# Shaping a minibinder against ribonuclease VapC9

The starting design was a 69-residue, three-helix minibinder with no reliably predicted position on its target, the archaeal ribonuclease VapC9. All structures and binding outcomes described here came from computation, and none was measured.

Target sequence: MKKILLDANFLLLPFESKLDLFGEIERIVGEPHSFFTTKSVKLELERFADLKNKKAVAAGCALSYLLPKIALIEDAGYADDSLFALAKKEKFIVCTNDAGLRSRLRAEKIPTIIMRNHKLALL

Starting binder: SKKEIDEQVKKLAKNFKKMDGKDAAETIIYMAKNENKYFKKKLKPLVKEFKKQDKEFRKYADEVLKELQ

Predicted structure:
Amino acid sequence: MKKILLDANFLLLPFESKLDLFGEIERIVGEPHSFFTTKSVKLELERFADLKNKKAVAAGCALSYLLPKIALIEDAGYADDSLFALAKKEKFIVCTNDAGLRSRLRAEKIPTIIMRNHKLALL
Amino acid sequence: SKKEIDEQVKKLAKNFKKMDGKDAAETIIYMAKNENKYFKKKLKPLVKEFKKQDKEFRKYADEVLKELQ
């Protein structure tokens, strides 16, 4: 069972880019898997949802539509640090486009899903 | 559950009102391609109501309703 860990910006993708997020991850992973995110990512989405812009609308949709479909892991601190620490401690595939988080994950040889040219890729 | 879907759809309806009509239509089409019959059934009345209320959405409403069938 593969464990997929989603950052906040990845959860916005279905609503900003109309990407079939779960379907594309299923295609790339190709084996049984479960989706996870963290409380800190949920809190980040809640902060986005309080803004008055297009990101706020996407975050509201992610909270109401995507969050019920994913397992929530309790954590503390900043989302990127928590995602990295969790991925070091347990076997996760991390979904993120953040350059800093990607660099840290690569250094630890942790598999990462990115979005590039409107397509998902497993690194 | 059906109760959870009803609550999701209610929250989504609030979000659709904040979107321009084209974005709302594209989002609903995305959801229709990824959801079960019950979810789509609960969205259909909202789409019909939004068709009456939003001129831009109306341009796409027939396509949206077709996808919800």
């Amino acid at each position: 069972m593969k464990k997929i860990l989603l950052d906040a910006n990845f959860l916005l993708l279905p609503f900003e880019s109309k990407l079939d997020l779960f379907g594309e991850i299923e295609r790339i992973v190709g084996e049984p898997h479960s989706f996870f995110t963290t409380k800190s990512v949920k809190l980040e989405l809640e902060r986005f949802a309080d803004l008055k812009n297009k990101k706020a609308v996407a975050a509201g949709c992610a909270l109401s539509y995507l969050l019920p479909k994913i397992a929530l892991i309790e954590d503390a601190g900043y989302a990127d640090d928590s995602l990295f620490a969790l991925a070091k401690k347990e076997k996760f595939i991390v979904c993120t486009n953040d350059a800093g988080l990607r660099s840290r994950l690569r250094a630890e040889k942790i598999p990462t899903i990115i979005m590039r040219n409107h397509k998902l890729a497993l690194l | 559950s059906k109760k959870e879907i009803d609550e999701q759809v209610k929250k989504l309806a609030k979000n659709f009102k904040k979107m321009d009509g084209k974005d709302a239509a594209e989002t609903i089409i995305y959801m229709a391609k990824n959801e079960n019959k019950y979810f789509k059934k609960k969205l259909k009345p909202l789409v019909k109501e939004f068709k009456k209320q939003d001129k831009e959405f109306r341009k796409y409403a027939d396509e949206v309703l077709k996808e919800l069938q």

Each variant was made from, and compared with, the incumbent, meaning the best design up to that point. Residues belong to the binder unless identified as the target's.

## 1. Q8G/Y30G

Glycine replaced Q8 in helix 1 and Y30 in helix 2, neither of which had assignable contacts. Bearing these substitutions, the binder was predicted to bind less strongly. It remained unplaced, and the flexible glycines may have weakened its helices.

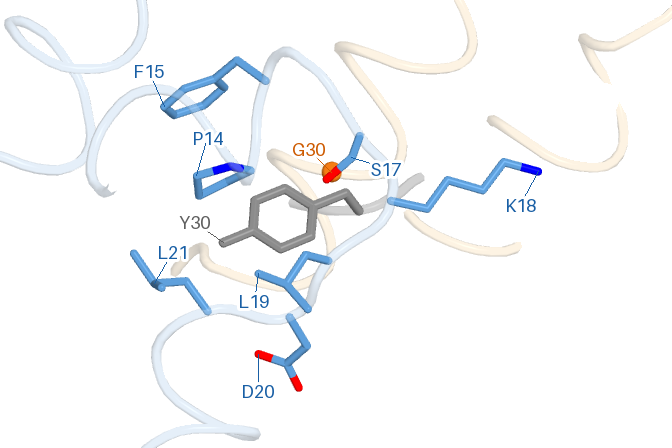
Y30G, with the old side chain gray, the new residue orange and target residues, including P14, F15 and D20, blue. Throughout, dashed lines are the polar contacts of just the one model drawn; only those that persist from model to model count as bonds in the text.

## 2. L12A/N15L/Y30N

L12 and N15 in helix 1 changed along with Y30, all without known partners. Honestly, this mutant looked like a step backward in the prediction. No dependable pose emerged, so contacts could not explain the result.

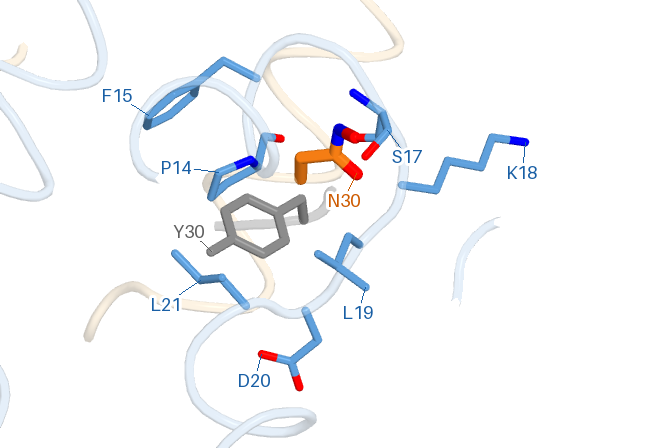
Y30N near target residues P14, F15 and D20.

## 3. T27I/M31I

Isoleucine replaced T27 and M31 in helix 2, which likewise lacked defined contacts. The variant was expected to leave the binder about as able to bind as before, and the starting design stayed. I27 lay against the target's F15 and I31 against its Y65, but these hydrophobic contacts apparently offered little net advantage.

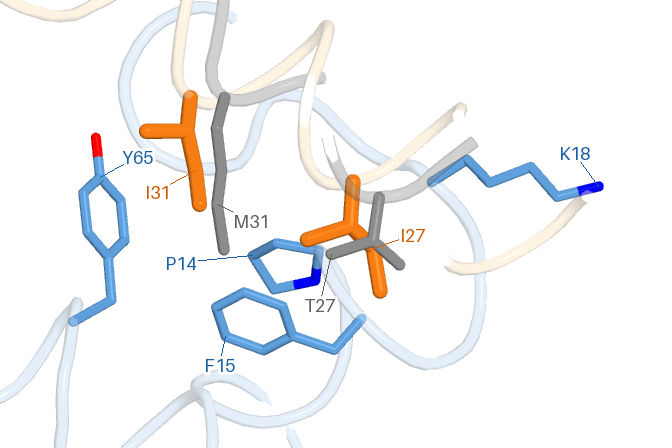
T27I/M31I with target residues F15 and Y65.

## 4. N15L

Leucine alone replaced the polar N15 of the unplaced starting design. The modelled interaction benefited greatly, and this variant became the incumbent.

The binder now settled into a defined position, with L15 against the target's G60 and C61. Those small residues probably leave a shallow patch on the target helix that leucine can cover without the cost of burying asparagine's amide. Variant 2 had contained the same substitution, so its other changes had evidently masked the benefit.

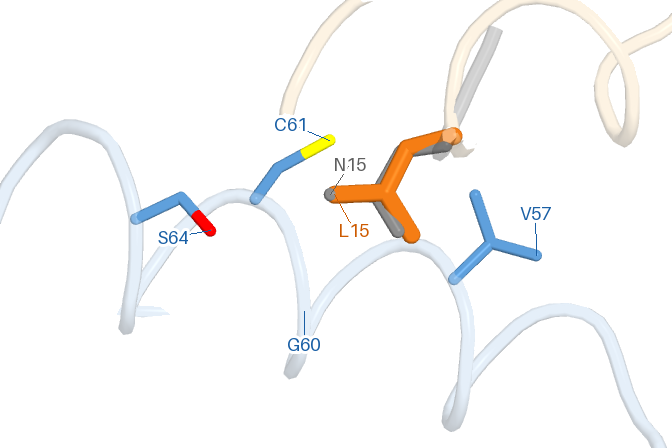
N15L with target residues V57, G60, C61 and S64.

## 5. L12F/L15H/F39L

In the incumbent, L12 touched the target's C61 and Y65, L15 its G60 and C61, and F39, from helix 3, its Y65. Bearing L12F/L15H/F39L, the binder was predicted to bind far less strongly. It could no longer be placed reliably, perhaps because phenylalanine crowded the interface or histidine was too polar.

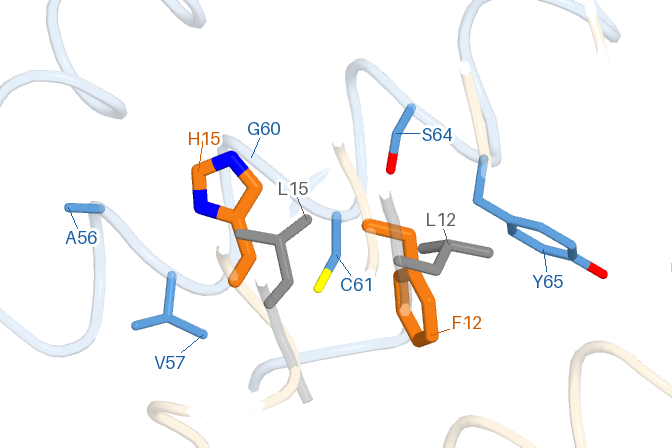
L12F/L15H with target residues G60, C61 and Y65.

## 6. L15D/Y30M

Aspartate replaced L15, which covered the target's G60 and C61, and methionine replaced Y30, which spanned the target's P14, F15, D20 and Y65. This mutant looked like a predicted step backward. D15 kept both neighbors and hydrogen-bonded to the target's S64, while M30 reached only the target's P14 and F15. The new bond probably could not repay a partly buried charge and a lost aromatic ring.

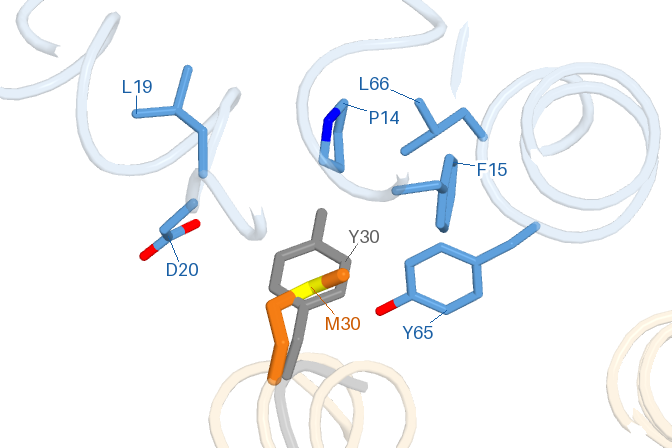
Y30M with target residues P14, F15, D20 and Y65.

## 7. M19Y/E26R/M31L

Before these substitutions, loop residue M19 met the target's V57, while E26 and M31 in helix 2 met the target's K18 and Y65, respectively. The variant was expected to leave the binder much less able to bind. Its pose became uncertain. Arginine beside a target lysine may have been repulsive, although either change in hydrophobic shape could also have mattered.

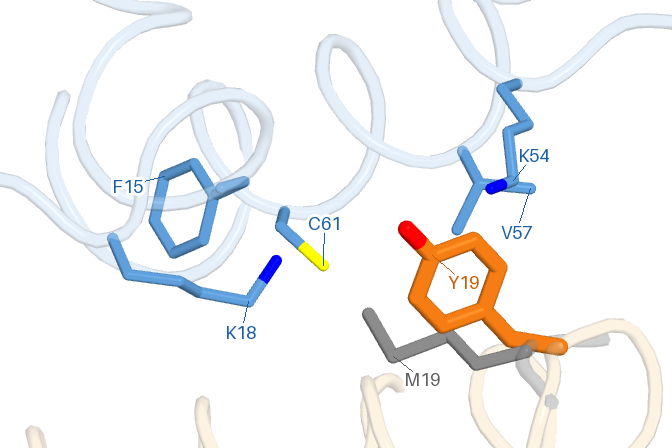
M19Y overlaid on the incumbent's pose, with target residues F15, K54 and V57.

## 8. M31D

Aspartate replaced M31, which rested on the target's Y65. The computed interaction suffered severely, and no trustworthy pose remained. This single substitution suggested that a short, charged side chain was a poor replacement for nonpolar packing against the tyrosine ring.

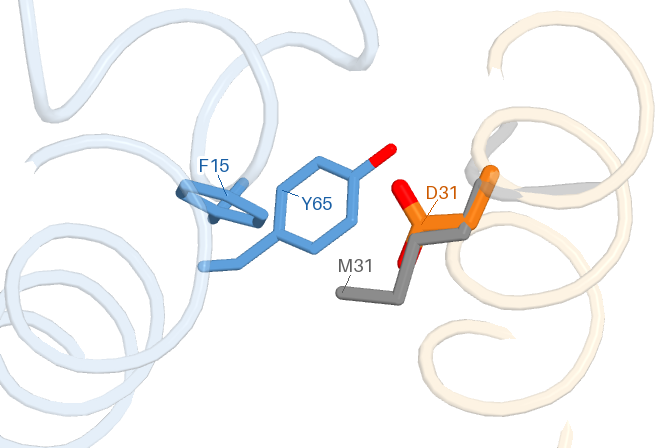
M31D overlaid on the incumbent's pose, with target residues F15 and Y65.

## 9. M31I/F39Y

M31 and F39 both leaned on the target's Y65. Bearing M31I/F39Y, the binder was predicted to bind far more strongly, and both substitutions joined N15L in the incumbent.

I31 and Y39 kept that same partner. Elsewhere, the binder's D20 gained a salt bridge to the target's K54, Q8 lost a hydrogen bond to the backbone of the target's S64, and Y30 lost contact with the target's D20. The binder may have shifted into a better fit, but neither substitution could be credited alone.

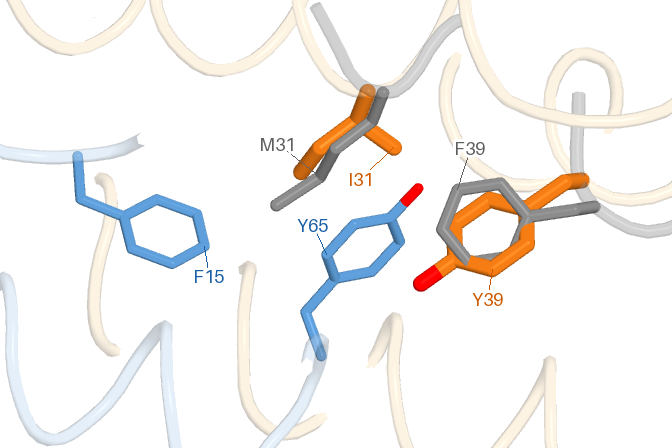
M31I/F39Y with target residues F15 and Y65.

## 10. K11Y/I31F/E35L

K11 in helix 1 had touched the target's S64, and I31 its Y65. Loop residue E35 had packed against and hydrogen-bonded to that tyrosine, while forming a salt bridge with the target's K69. Honestly, the triple mutant looked like a large step backward in the prediction. Its placement was unreliable. Leucine cannot make glutamate's polar bonds, and the two added rings may also have caused crowding.

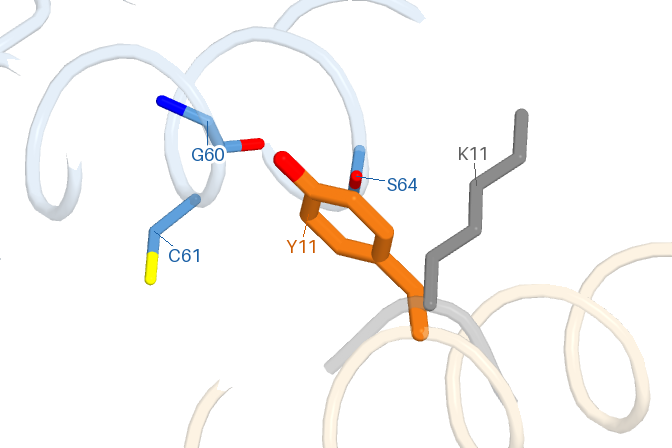
K11Y overlaid on the incumbent's pose, with target residues G60, C61 and S64.

## 11. N36G/L46V/F50M

These substitutions changed N36 in a loop and L46 and F50 in helix 3, none in consistent contact with the target. The variant was expected to leave the binder better able to bind, and it became the incumbent. The new residues made no lasting target contacts either, so the interface did not explain the gain. Altered loop geometry or helix packing was a possibility.

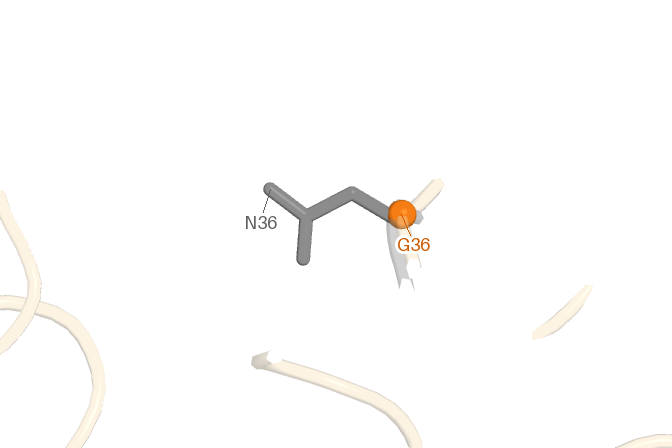
N36G, with no target residue near enough to be drawn.

## 12. L15I/E35M

Isoleucine replaced L15, which now covered the target's V57, G60 and C61, and methionine replaced E35, the partner of the target's Y65 and K69. The modelled interaction suffered greatly, with no dependable pose. Methionine could not sustain the salt bridge, and isoleucine, which branches closer to the backbone, may have fitted less well than leucine.

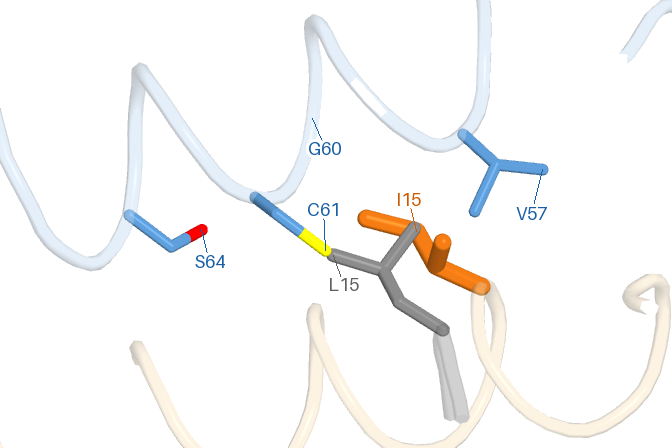
L15I with target residues V57, G60, C61 and S64.

## 13. L12W/E26Y/E35F

Aromatic residues replaced L12, which touched the target's C61, S64 and Y65, E26, beside its K18, and E35, bonded to its Y65 and K69. Bearing these substitutions, the binder was predicted to bind much less strongly. It lost its defined position, plausibly through excess bulk and the removal of two acids near target lysines.

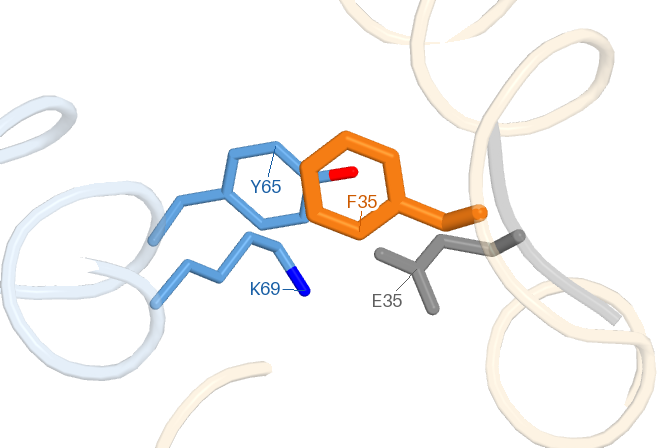
E35F overlaid on the incumbent's pose, with target residues Y65 and K69.

## 14. L15N/I31M/E35I

L15, on the target's V57, G60 and C61, and I31, on its Y65, reverted to their starting identities. Isoleucine replaced E35, beside the target's Y65 and K69. This mutant looked like a major predicted setback. The model could not settle it on the target, probably because it undid the useful leucine while also removing glutamate's bonds.

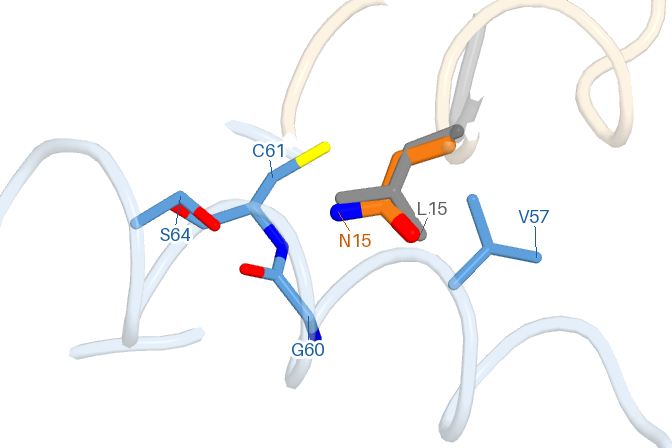
L15N with target residues V57, G60, C61 and S64.

## 15. L12E/E26T/E35Y

Here L12, against the target's C61, S64 and Y65, became acidic, while E26 and E35, beside the target's K18 and K69, became neutral. The variant was expected to leave the binder far less able to bind. No reliable contacts could be read. A charge in the hydrophobic patch was one likely cost, and the lost salt bridge another.

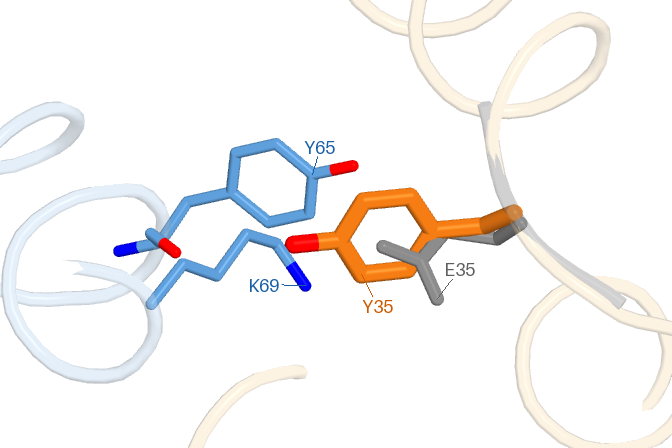
E35Y overlaid on the incumbent's pose, with target residues Y65 and K69.

## 16. L15Y/I31A/N34M

L15 had covered the target's V57, G60 and C61, and I31 its Y65, while N34 in helix 2 only grazed the target's D20 and Y65. With all three replaced, the computed interaction suffered heavily. The pose was unresolved. Tyrosine may have been too large for its site, and alanine too small.

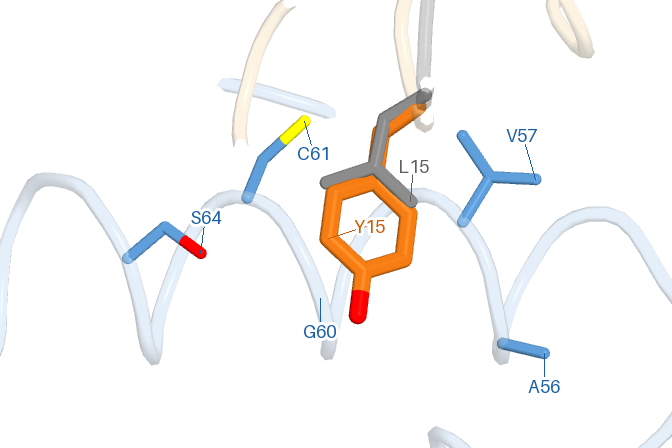
L15Y with target residues A56, V57, G60 and C61.

## 17. E26K/E35D

Lysine replaced E26, which lay against the target's K18, and aspartate replaced E35, which engaged its Y65 and K69. Bearing these substitutions, the binder was predicted to bind far less strongly.

Both positions nevertheless kept their contacts, including the hydrogen bond and salt bridge. Q8 now touched the target's P68 and Y30 its D20, while K11 left its S64. These modest shifts did not explain so large a loss. Repulsion between lysines, or strain from aspartate's shorter reach, may have contributed.

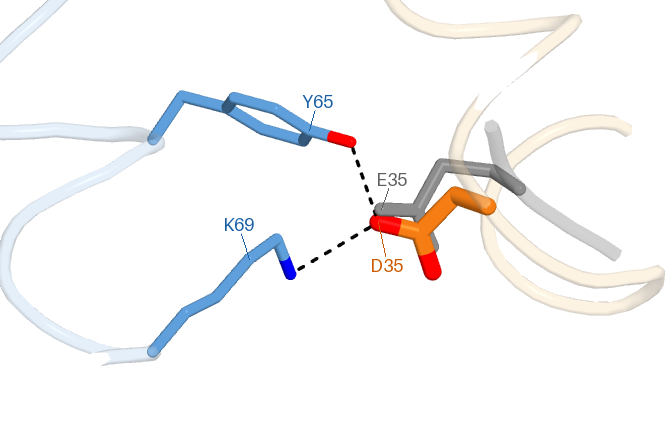
E35D with target residues Y65 and K69.

## The resulting design

Variant 11 was the best overall. It carried N15L/M31I/N36G/F39Y/L46V/F50M, had a confidently modelled interface and was predicted to bind far better than the start.

Final binder: SKKEIDEQVKKLAKLFKKMDGKDAAETIIYIAKNEGKYYKKKLKPVVKEMKKQDKEFRKYADEVLKELQ

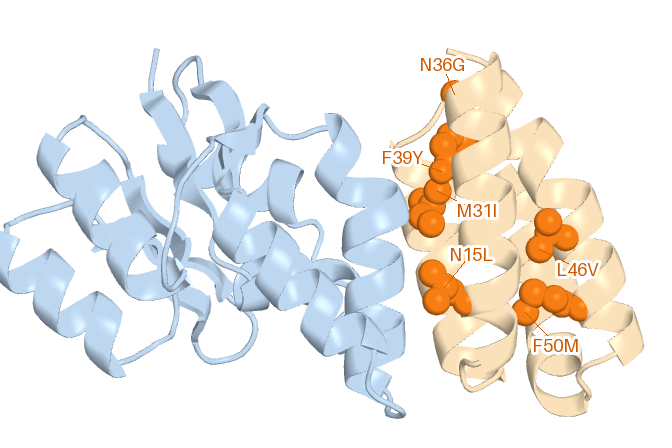
The final complex, with the target pale blue, the binder pale orange and side chains that differ from the start as orange spheres.

## What this target wants from a binder

The predictions favored nonpolar coverage of the target helix bearing V57, G60, C61 and Y65. Leucine at binder position 15 had the clearest support, with L12 and M19 packing nearby. I31 and the aromatic Y30 and Y39 gathered around the target's Y65, while T27 and Y30 covered its F15.

Around this patch, the favored design set acids beside lysines: D20 by the target's K54, E26 by its K18, and E35 by its K69, with E35 also hydrogen-bonding to the target's Y65. Every variant that replaced E26 or E35 fared much worse, although neither was changed alone.

The predictions argued against charge at position 31 and, less directly, against polar residues at 12 or 15, bulky rings at 12, 15 or 31, removing the ring at 30, and positive charge at 26.